Target, a gamma-glutamylcyclotransferase family protein from Mucilaginibacter: MEYLFAYGTLLKHFENEVLKPLEDFLTFTGKGLLKGELYDLGEYPALIKAKELSQTVAGEVYSIDSNANHVLAALDEYEGAEYSRQQQWVRLHNGKEVRCWVYVYQYTPGPNHIKIIDGDYLAYIRNKVDNG

Starting antibody Fv: VH: QVQLVQSGAEVKKPGSSVKVSCKASGGSIRTHYLSWVRQAPGQGLEWMGGILTLFGAINYAQKFQGRVTITADESTSTAYMELSSLRSEDTAVYYCARGLRHSSPAIGSLDVWGQGTLVTVSS VL: AIRMTQSPSSVSASVGDRVTITCRASQGIDFYLAWYQQKPGRAPKLLISTVNTLRSGVPSRFSGGGSGRGFTLTISSLQLEDFATYYCQQYYSGPLTFGQGTKVEIK

In silico complex, binder last:
């Protein structure tokens, strides 16, 4: 059983008709936290390895069907070379820990990229819209 | 810098079909959702459907279901939209447009637009 | 399908005027809202995504606002190049839908 942690624009994709051909291989397991830092790149987020162990990123965990190699390969190509798929421990809201695949940004965020302090991309975007 | 270049204007009779091409240069069509949007003379914009070949997704607006076929040839970086059983109300400029990376694979804002292809349906 | 309704249908304005265009969705669309500018004979140009995020190269006199079902595009000081038709677009769910357009004309 393999797991995927989604923390950004992929969250919407599982409610989207574009990912429907893939959703038969993915089952929602729960919400969880991953140790990391999250940045706003303008159109999409970047997760990087945490400098401080107290920093977390909020996301959703999906279990991956045993036929999942083509799903992971497609996601790898979709995310592109800016990200690498890594295994990370995620703490689910039910207290269980699962090892998940997660897409980690491969570059250092630039000076114009905004750190998402609470590690919750959708909440950040909503606050940005409400306060604008 | 991605550019989308469409095939030229066409004049068609009612009941026939039209196939409009959209060639991407400077980027891939495989990893971005590509939409087809039409605009009748003096009217607004109407989404027809789109394709993201990487995920095997092809989507059609219900209004065009059964008359529209969207395909892509990854080897030439070219997408196609074919509309059959043409009527006079299908006279429009047909645009292809590509979504933003990551943020809107199938259903999203449209960042890069082709120049448009005028299709005129008249007897 | 989610209906997008723009108002006004047209506005006559002078250079330097502040112009506000309103867009209302038939249901909540969260922040999945974009604005386009279209000049005659030209393809639309994406100005704003995610309600209020200006695209690269779009002048700062353009701004977006709103949430949920009600949204605005504001041009703070209209310029000659801003006379065009403007469309809002939701991308919350398929099918993608546009407002009917707002034509900004020279007075």
């Amino acid at each position: 059983m393999e797991y995927l942690f989604a923390y950004g624009t992929l969250l919407k994709h599982f409610e989207n008709e574009v990912l429907k051909p893939l959703e038969d291989f993915l089952t929602f397991t729960g919400k969880g936290l991953l140790k990391g830092e999250l940045y706003d790149l303008g159109e999409y987020p970047a997760l990087i390895k945490a400098k401080e162990l107290s920093q977390t990123v909020a996301g959703e965990v999906y279990s991956i069907d045993s036929n999942a190699n083509h799903v992971l390969a497609a996601l790898d190509e979709y995310e592109g070379a800016e990200y690498s798929r890594q295994q990370q421990w995620v703490r689910l809201h039910n207290g269980k820990e699962v090892r998940c695949w997660v897409y980690v940004y491969q570059y250092t965020p630039g000076p114009n990229h905004i750190k998402i302090i609470d590690g919750d991309y959708l909440a950040y975007i909503r606050n940005k819209v409400d306060n604008g | 810098q991605v550019q989308l270049v469409q095939s030229g204007a066409e004049v068609k009779k009612p009941g026939s079909s039209v196939k409009v091409s959209c060639k991407a240069s400077g980027g891939s069509i495989r990893t971005h959702y590509l939409s087809w949007v039409r605009q009748a003379p003096g009217q607004g914009l109407e989404w027809m459907g789109g394709i993201l070949t990487l995920f095997g997704a092809i989507n059609y607006a219900q209004k065009f279901q059964g008359r529209v076929t969207i395909t892509a040839d990854e080897s030439t970086s070219t997408a196609y939209m074919e509309l059959s059983s043409l009527r006079s109300e299908d006279t429009a400029v047909y645009y292809c447009a590509r979504g933003l990376r990551h943020s809107s694979p199938a259903i999203g804002s449209l960042d890069v637009w082709g120049q448009g292809t005028l299709v005129t349906v008249s007897s | 399908a989610i209906r997008m309704t723009q108002s006004p249908s047209s506005v006559s304005a002078s250079v330097g005027d502040r112009v506000t265009i309103t867009c209302r969705a038939s249901q909540g669309i969260d922040f999945y809202l974009a604005w386009y500018q279209q000049k005659p004979g030209r393809a639309p140009k994406l100005l704003i995504s995610t309600v209020n995020t200006l695209r690269s190269g779009v002048p700062s006199r353009f701004s977006g606002g709103g949430s949920g079902r009600g949204f605005t595009l504001t041009i703070s000081s209209l310029q000659l190049e801003d006379f065009a038709t403007y469309y809002c677009q939701q991308y919350y769910s398929g099918p993608l839908t546009f407002g009917q357009g707002t034509k900004v004309e020279i007075k």

The site is largely helical, with a hydrophobic patch (target Val18, Leu19, Leu22, Tyr78), several acids (target Glu43, Glu77, Glu82) and a C-terminal helix bearing target Arg126 and Val129. Numbering is sequential along each chain. Every structure and binding verdict here is computed, with nothing measured. Each round starts from the incumbent, the best design so far.

Round 1 enters heavy Phe55→Trp and Gly56→Asp, and the predicted effect on binding is unfavorable. Tryptophan keeps the phenylalanine's contacts with target Leu19, Leu22 and Tyr78 but loses Ala74 and Leu75, so the larger ring may seat less well. Heavy position 56 only grazes target Pro21 either way.

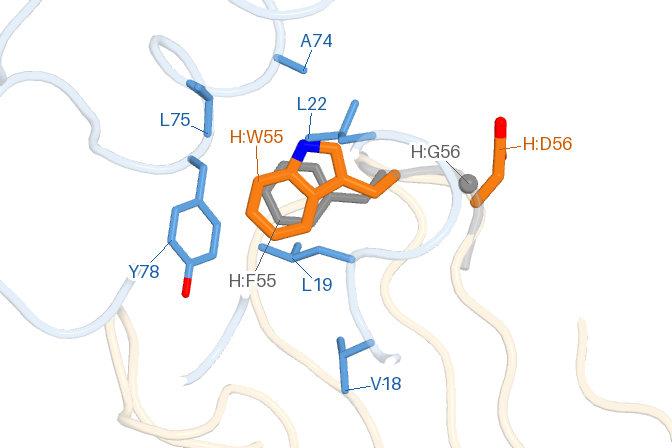
Heavy Phe55→Trp and Gly56→Asp near target Leu19, Leu22 and Tyr78, with old side chains gray, new ones orange and target residues blue. Here and below, any dashes link polar atoms that lie close in one sampled model; the text counts only contacts that most of the models share.

Round 2 sets heavy Ser104→Thr and Pro105→Asn against the incumbent, and modelled binding is superior. Both old residues merely brush target His13. Now threonine rests against target Glu43 and Tyr44, while asparagine meets target Thr9 and hydrogen-bonds to Tyr121. This closer CDR-H3 fit plausibly explains the gain, and both replacements carry forward.

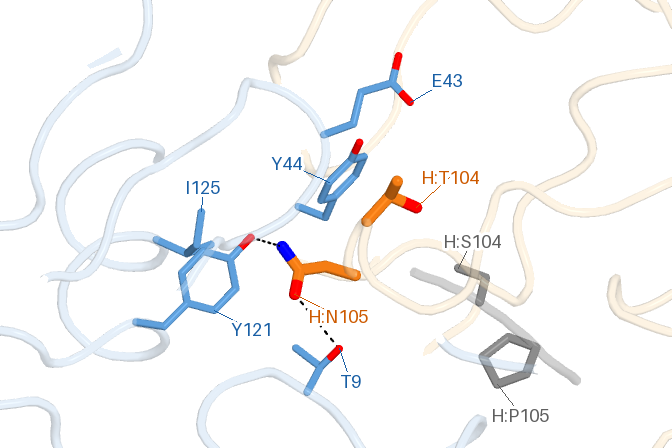
Heavy Ser104→Thr and Pro105→Asn with target Thr9, Glu43, Tyr44 and Tyr121.

In round 3, light Tyr32→Trp with Val51→Ala is predicted to bind far worse than the incumbent. Tyrosine lies against target His13, whereas tryptophan finds no lasting partner, and alanine hardly reaches target Val129, which valine covers. Either loss could be responsible.

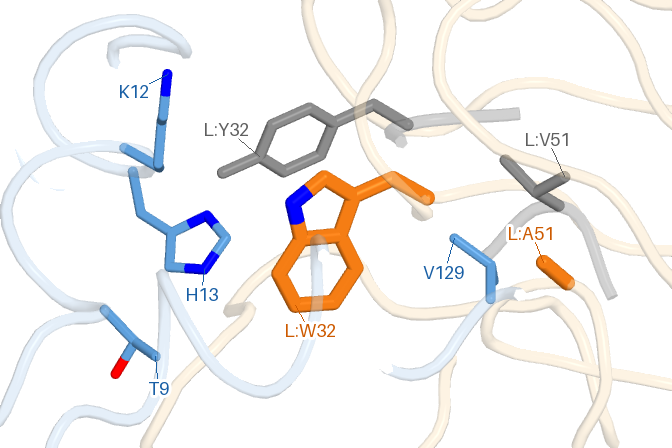
Light Tyr32→Trp and Val51→Ala with target His13 and Val129.

With round 4's heavy Arg30→Gly and light Ser93→Leu in place, the binder is expected to underperform the incumbent badly. Glycine gives up the salt bridge to target Glu77, the likeliest cost. Leucine trades serine's faint contacts with target Phe14 and Glu17 for packing against Glu15, apparently too little compensation.

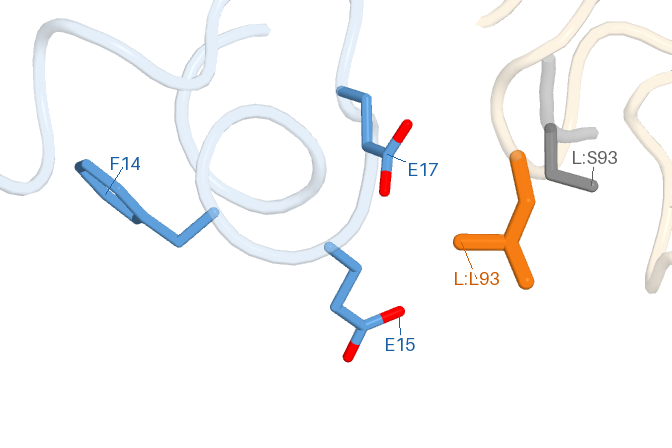
Light Ser93→Leu with target Phe14, Glu15 and Glu17.

Round 5, heavy Leu52→Arg with light Thr53→Ser, greatly weakens predicted binding. The variant cannot be placed reliably, so its contacts are unknown. The leucine sits against target Val18, where a charge would probably be unwelcome, while the threonine only skims target Gly42 and Lys128.

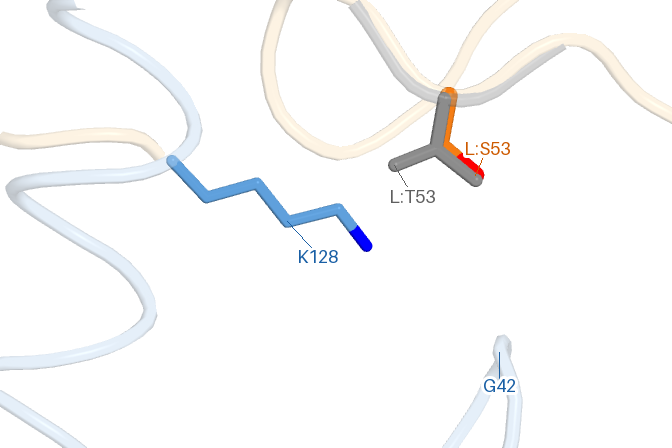
Light Thr53→Ser, overlaid on the incumbent's pose, with target Gly42 and Lys128.

In silico, round 6's heavy Leu54→Tyr and light Tyr32→Glu should lower affinity sharply. Again no trustworthy complex emerges. The leucine normally nestles against target Ala74, Glu77 and Tyr78, and the light-chain ring against target His13, so crowding at one spot and lost aromatic packing at the other are reasonable guesses.

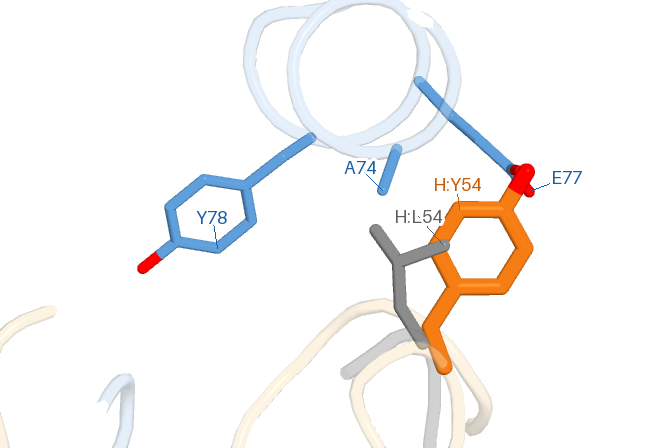
Heavy Leu54→Tyr, overlaid on the incumbent's pose, with target Ala74, Glu77 and Tyr78.

Round 7 enters heavy Ile107→Val and light Leu96→Val, and the computed effect is strongly unfavorable. Each side chain sheds just one carbon, yet the first lets go of target Glu15 and the second of target Phe14. The hydrogen bond from heavy Asn105 to target Tyr121 also disappears. Reach seems to matter here.

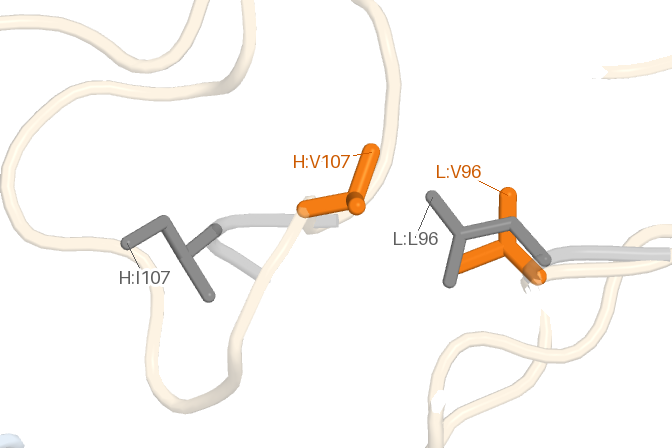
Heavy Ile107→Val and light Leu96→Val, with the old binder overlaid on the new pose.

Round 8 sets heavy Arg30→Pro and light Asn52→Gly against the incumbent, and predicted binding is far inferior. Proline cannot form the salt bridge to target Glu77, and glycine drops asparagine's contact with target Val129. Together with round 4, this suggests the arginine matters, though neither round isolates it.

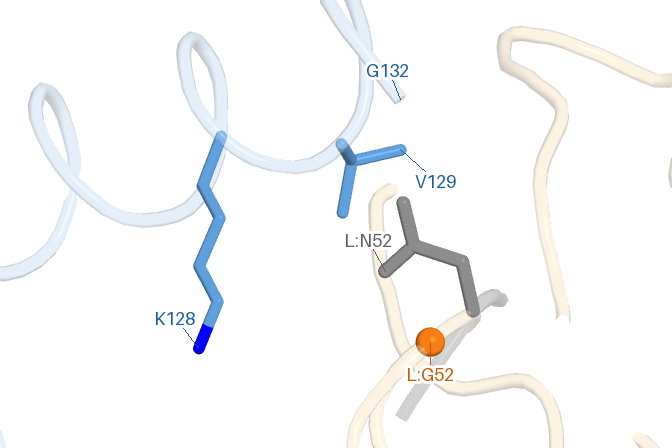
Light Asn52→Gly with target Lys128, Val129 and Gly132.

In round 9, heavy Thr104→Val with light Asn52→Gly is modelled to bind about as well as the incumbent. The pose shifts, and valine exchanges threonine's partners, target Glu43 and Tyr44, for Leu10 and Tyr78, with backbone hydrogen bonds to target Leu10 and Glu79. Glycine only grazes target Val129, and heavy Leu52 and Ala57 leave target Val18. Gains and losses may cancel, and the incumbent stays.

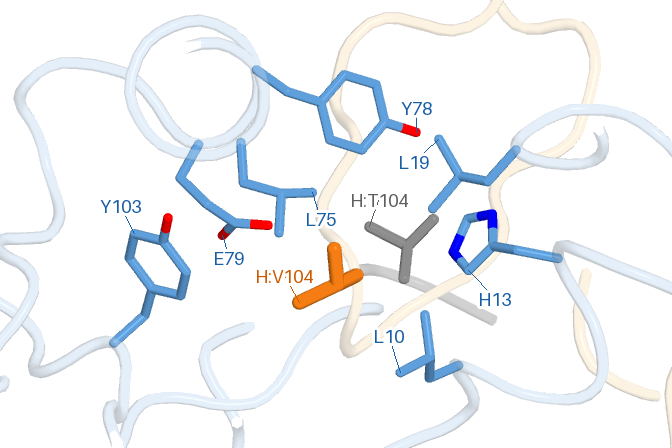
Heavy Thr104→Val with target Leu10, Tyr78 and Glu79.

With round 10's heavy Ser103→Gly and light Ser93→Tyr in place, the binder roughly matches the incumbent in predicted binding. Glycine forfeits serine's packing against target Tyr44, while tyrosine reaches target His13 from a previously marginal position. It looks like an even trade, and neither is kept.

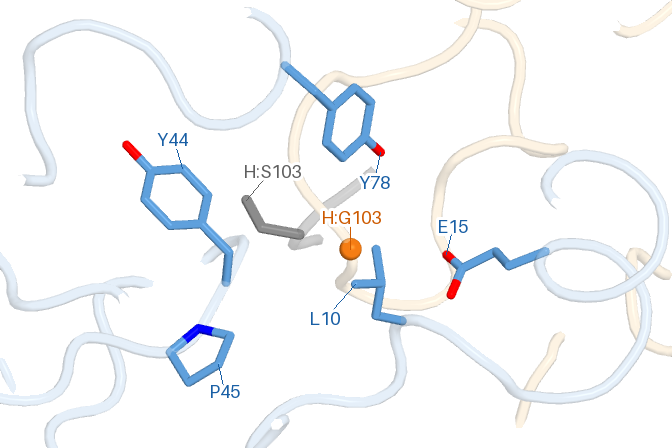
Heavy Ser103→Gly with target Glu15, Tyr44 and Tyr78.

Round 11, heavy Ala57→Ser with Leu100→Met, strengthens predicted binding. Alanine simply rests on target Val18, whereas serine hydrogen-bonds to that residue's backbone and meets target Pro21. Methionine just brushes target Glu43, where leucine has no stable contact. The serine looks the likelier contributor, but it is never tested alone. Both carry forward.

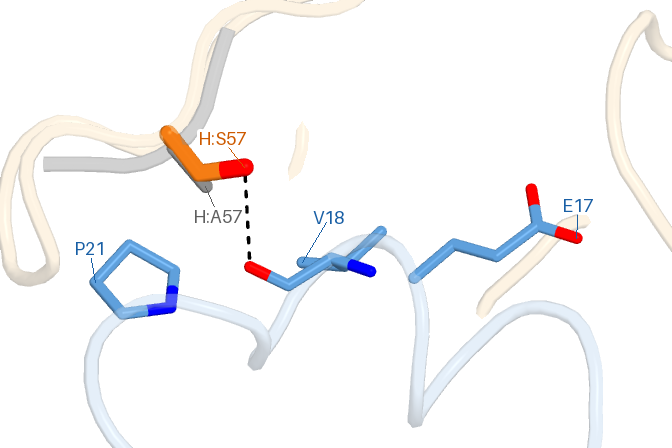
Heavy Ala57→Ser with target Glu17, Val18 and Pro21.

In silico, round 12's heavy Leu52→Phe and Ile107→Ala should lower affinity. Phenylalanine keeps leucine's contact with target Val18 and adds Tyr78, but alanine loses isoleucine's hold on target Glu15 and Tyr78. Heavy His102 also loses its hydrogen bond to the target Tyr78 backbone. As in round 7, shortening heavy position 107 may be costly.

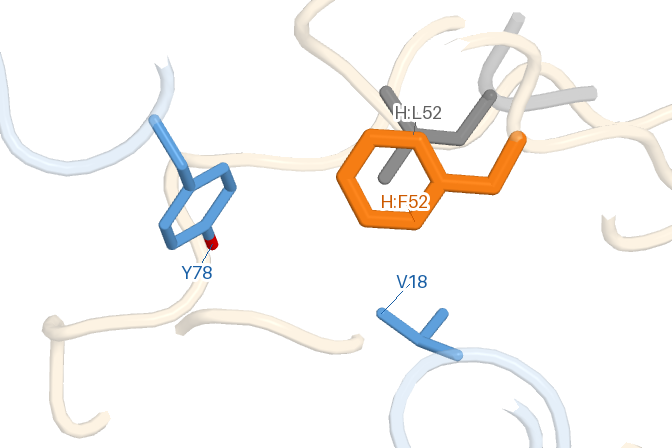
Heavy Leu52→Phe with target Val18 and Tyr78.

Round 13 enters heavy Leu52→Phe with light Gly94→Leu, and the predicted effect is unfavorable. The ring again adds target Tyr78, but the new leucine lacks glycine's backbone hydrogen bond to target Glu17, and heavy Asn105 parts from target Tyr121. Added bulk may be unsettling polar contacts.

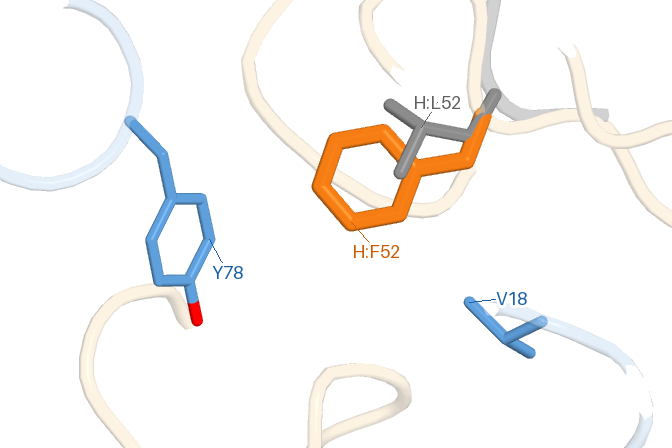
Heavy Leu52→Phe beside target Val18 and Tyr78.

Round 14 sets heavy Gly56→Phe and light Gly94→Leu against the incumbent, and modelled binding is far inferior. Leucine retains the bond to target Glu17 this time and packs there too, but phenylalanine finds no steady partner where glycine skims target Pro21. The pose shifts, separating heavy Ser57 from target Pro21 and breaking the heavy His102 bond to target Tyr78. One or both glycines may be needed for their small size or backbone freedom.

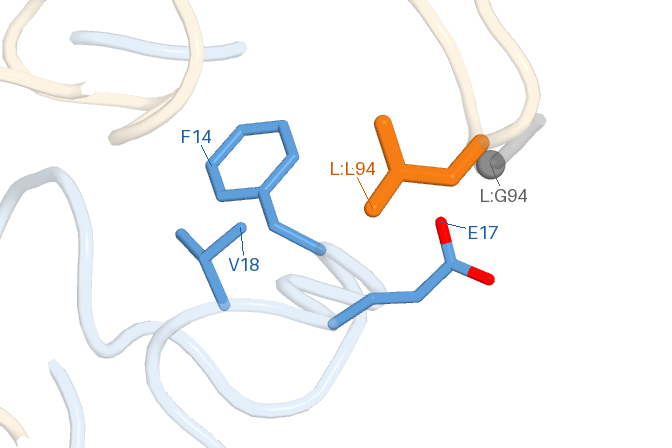
Light Gly94→Leu with target Phe14, Glu17 and Val18.

The best design overall comes from round 11. It carries heavy Ala57→Ser, Leu100→Met, Ser104→Thr and Pro105→Asn, has a confidently modelled interface, and is predicted to bind better than the start.

Its sequence: VH: QVQLVQSGAEVKKPGSSVKVSCKASGGSIRTHYLSWVRQAPGQGLEWMGGILTLFGSINYAQKFQGRVTITADESTSTAYMELSSLRSEDTAVYYCARGMRHSTNAIGSLDVWGQGTLVTVSS VL: AIRMTQSPSSVSASVGDRVTITCRASQGIDFYLAWYQQKPGRAPKLLISTVNTLRSGVPSRFSGGGSGRGFTLTISSLQLEDFATYYCQQYYSGPLTFGQGTKVEIK

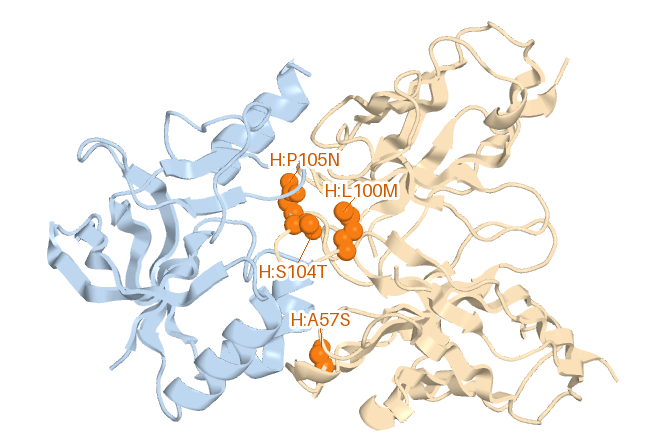
The final complex, target pale blue and binder pale orange, with changed side chains as orange spheres.

The predictions favor a hydrophobic core of heavy Leu52, Leu54 and Phe55 over the target patch around Val18 and Tyr78, edged by a small hydrogen-bond donor at heavy 57. In CDR-H3 they favor His102 bonding to the target backbone and compact polar residues at 104 and 105, though valine at 104 appears tolerable. Charges pair up around this core: heavy Arg30 and Arg101 with target Glu77 and Glu82, and light Asp30 and Arg55 with target Arg126 and Glu43.

Since replacements come in pairs, the cautions are inferences. The predictions disfavor removing heavy Arg30, shortening heavy Ile107 or light Val51 and Leu96, swapping light Tyr32 for tryptophan or glutamate, and adding bulk or charge at heavy 52 and 54–56 or bulk at light 94.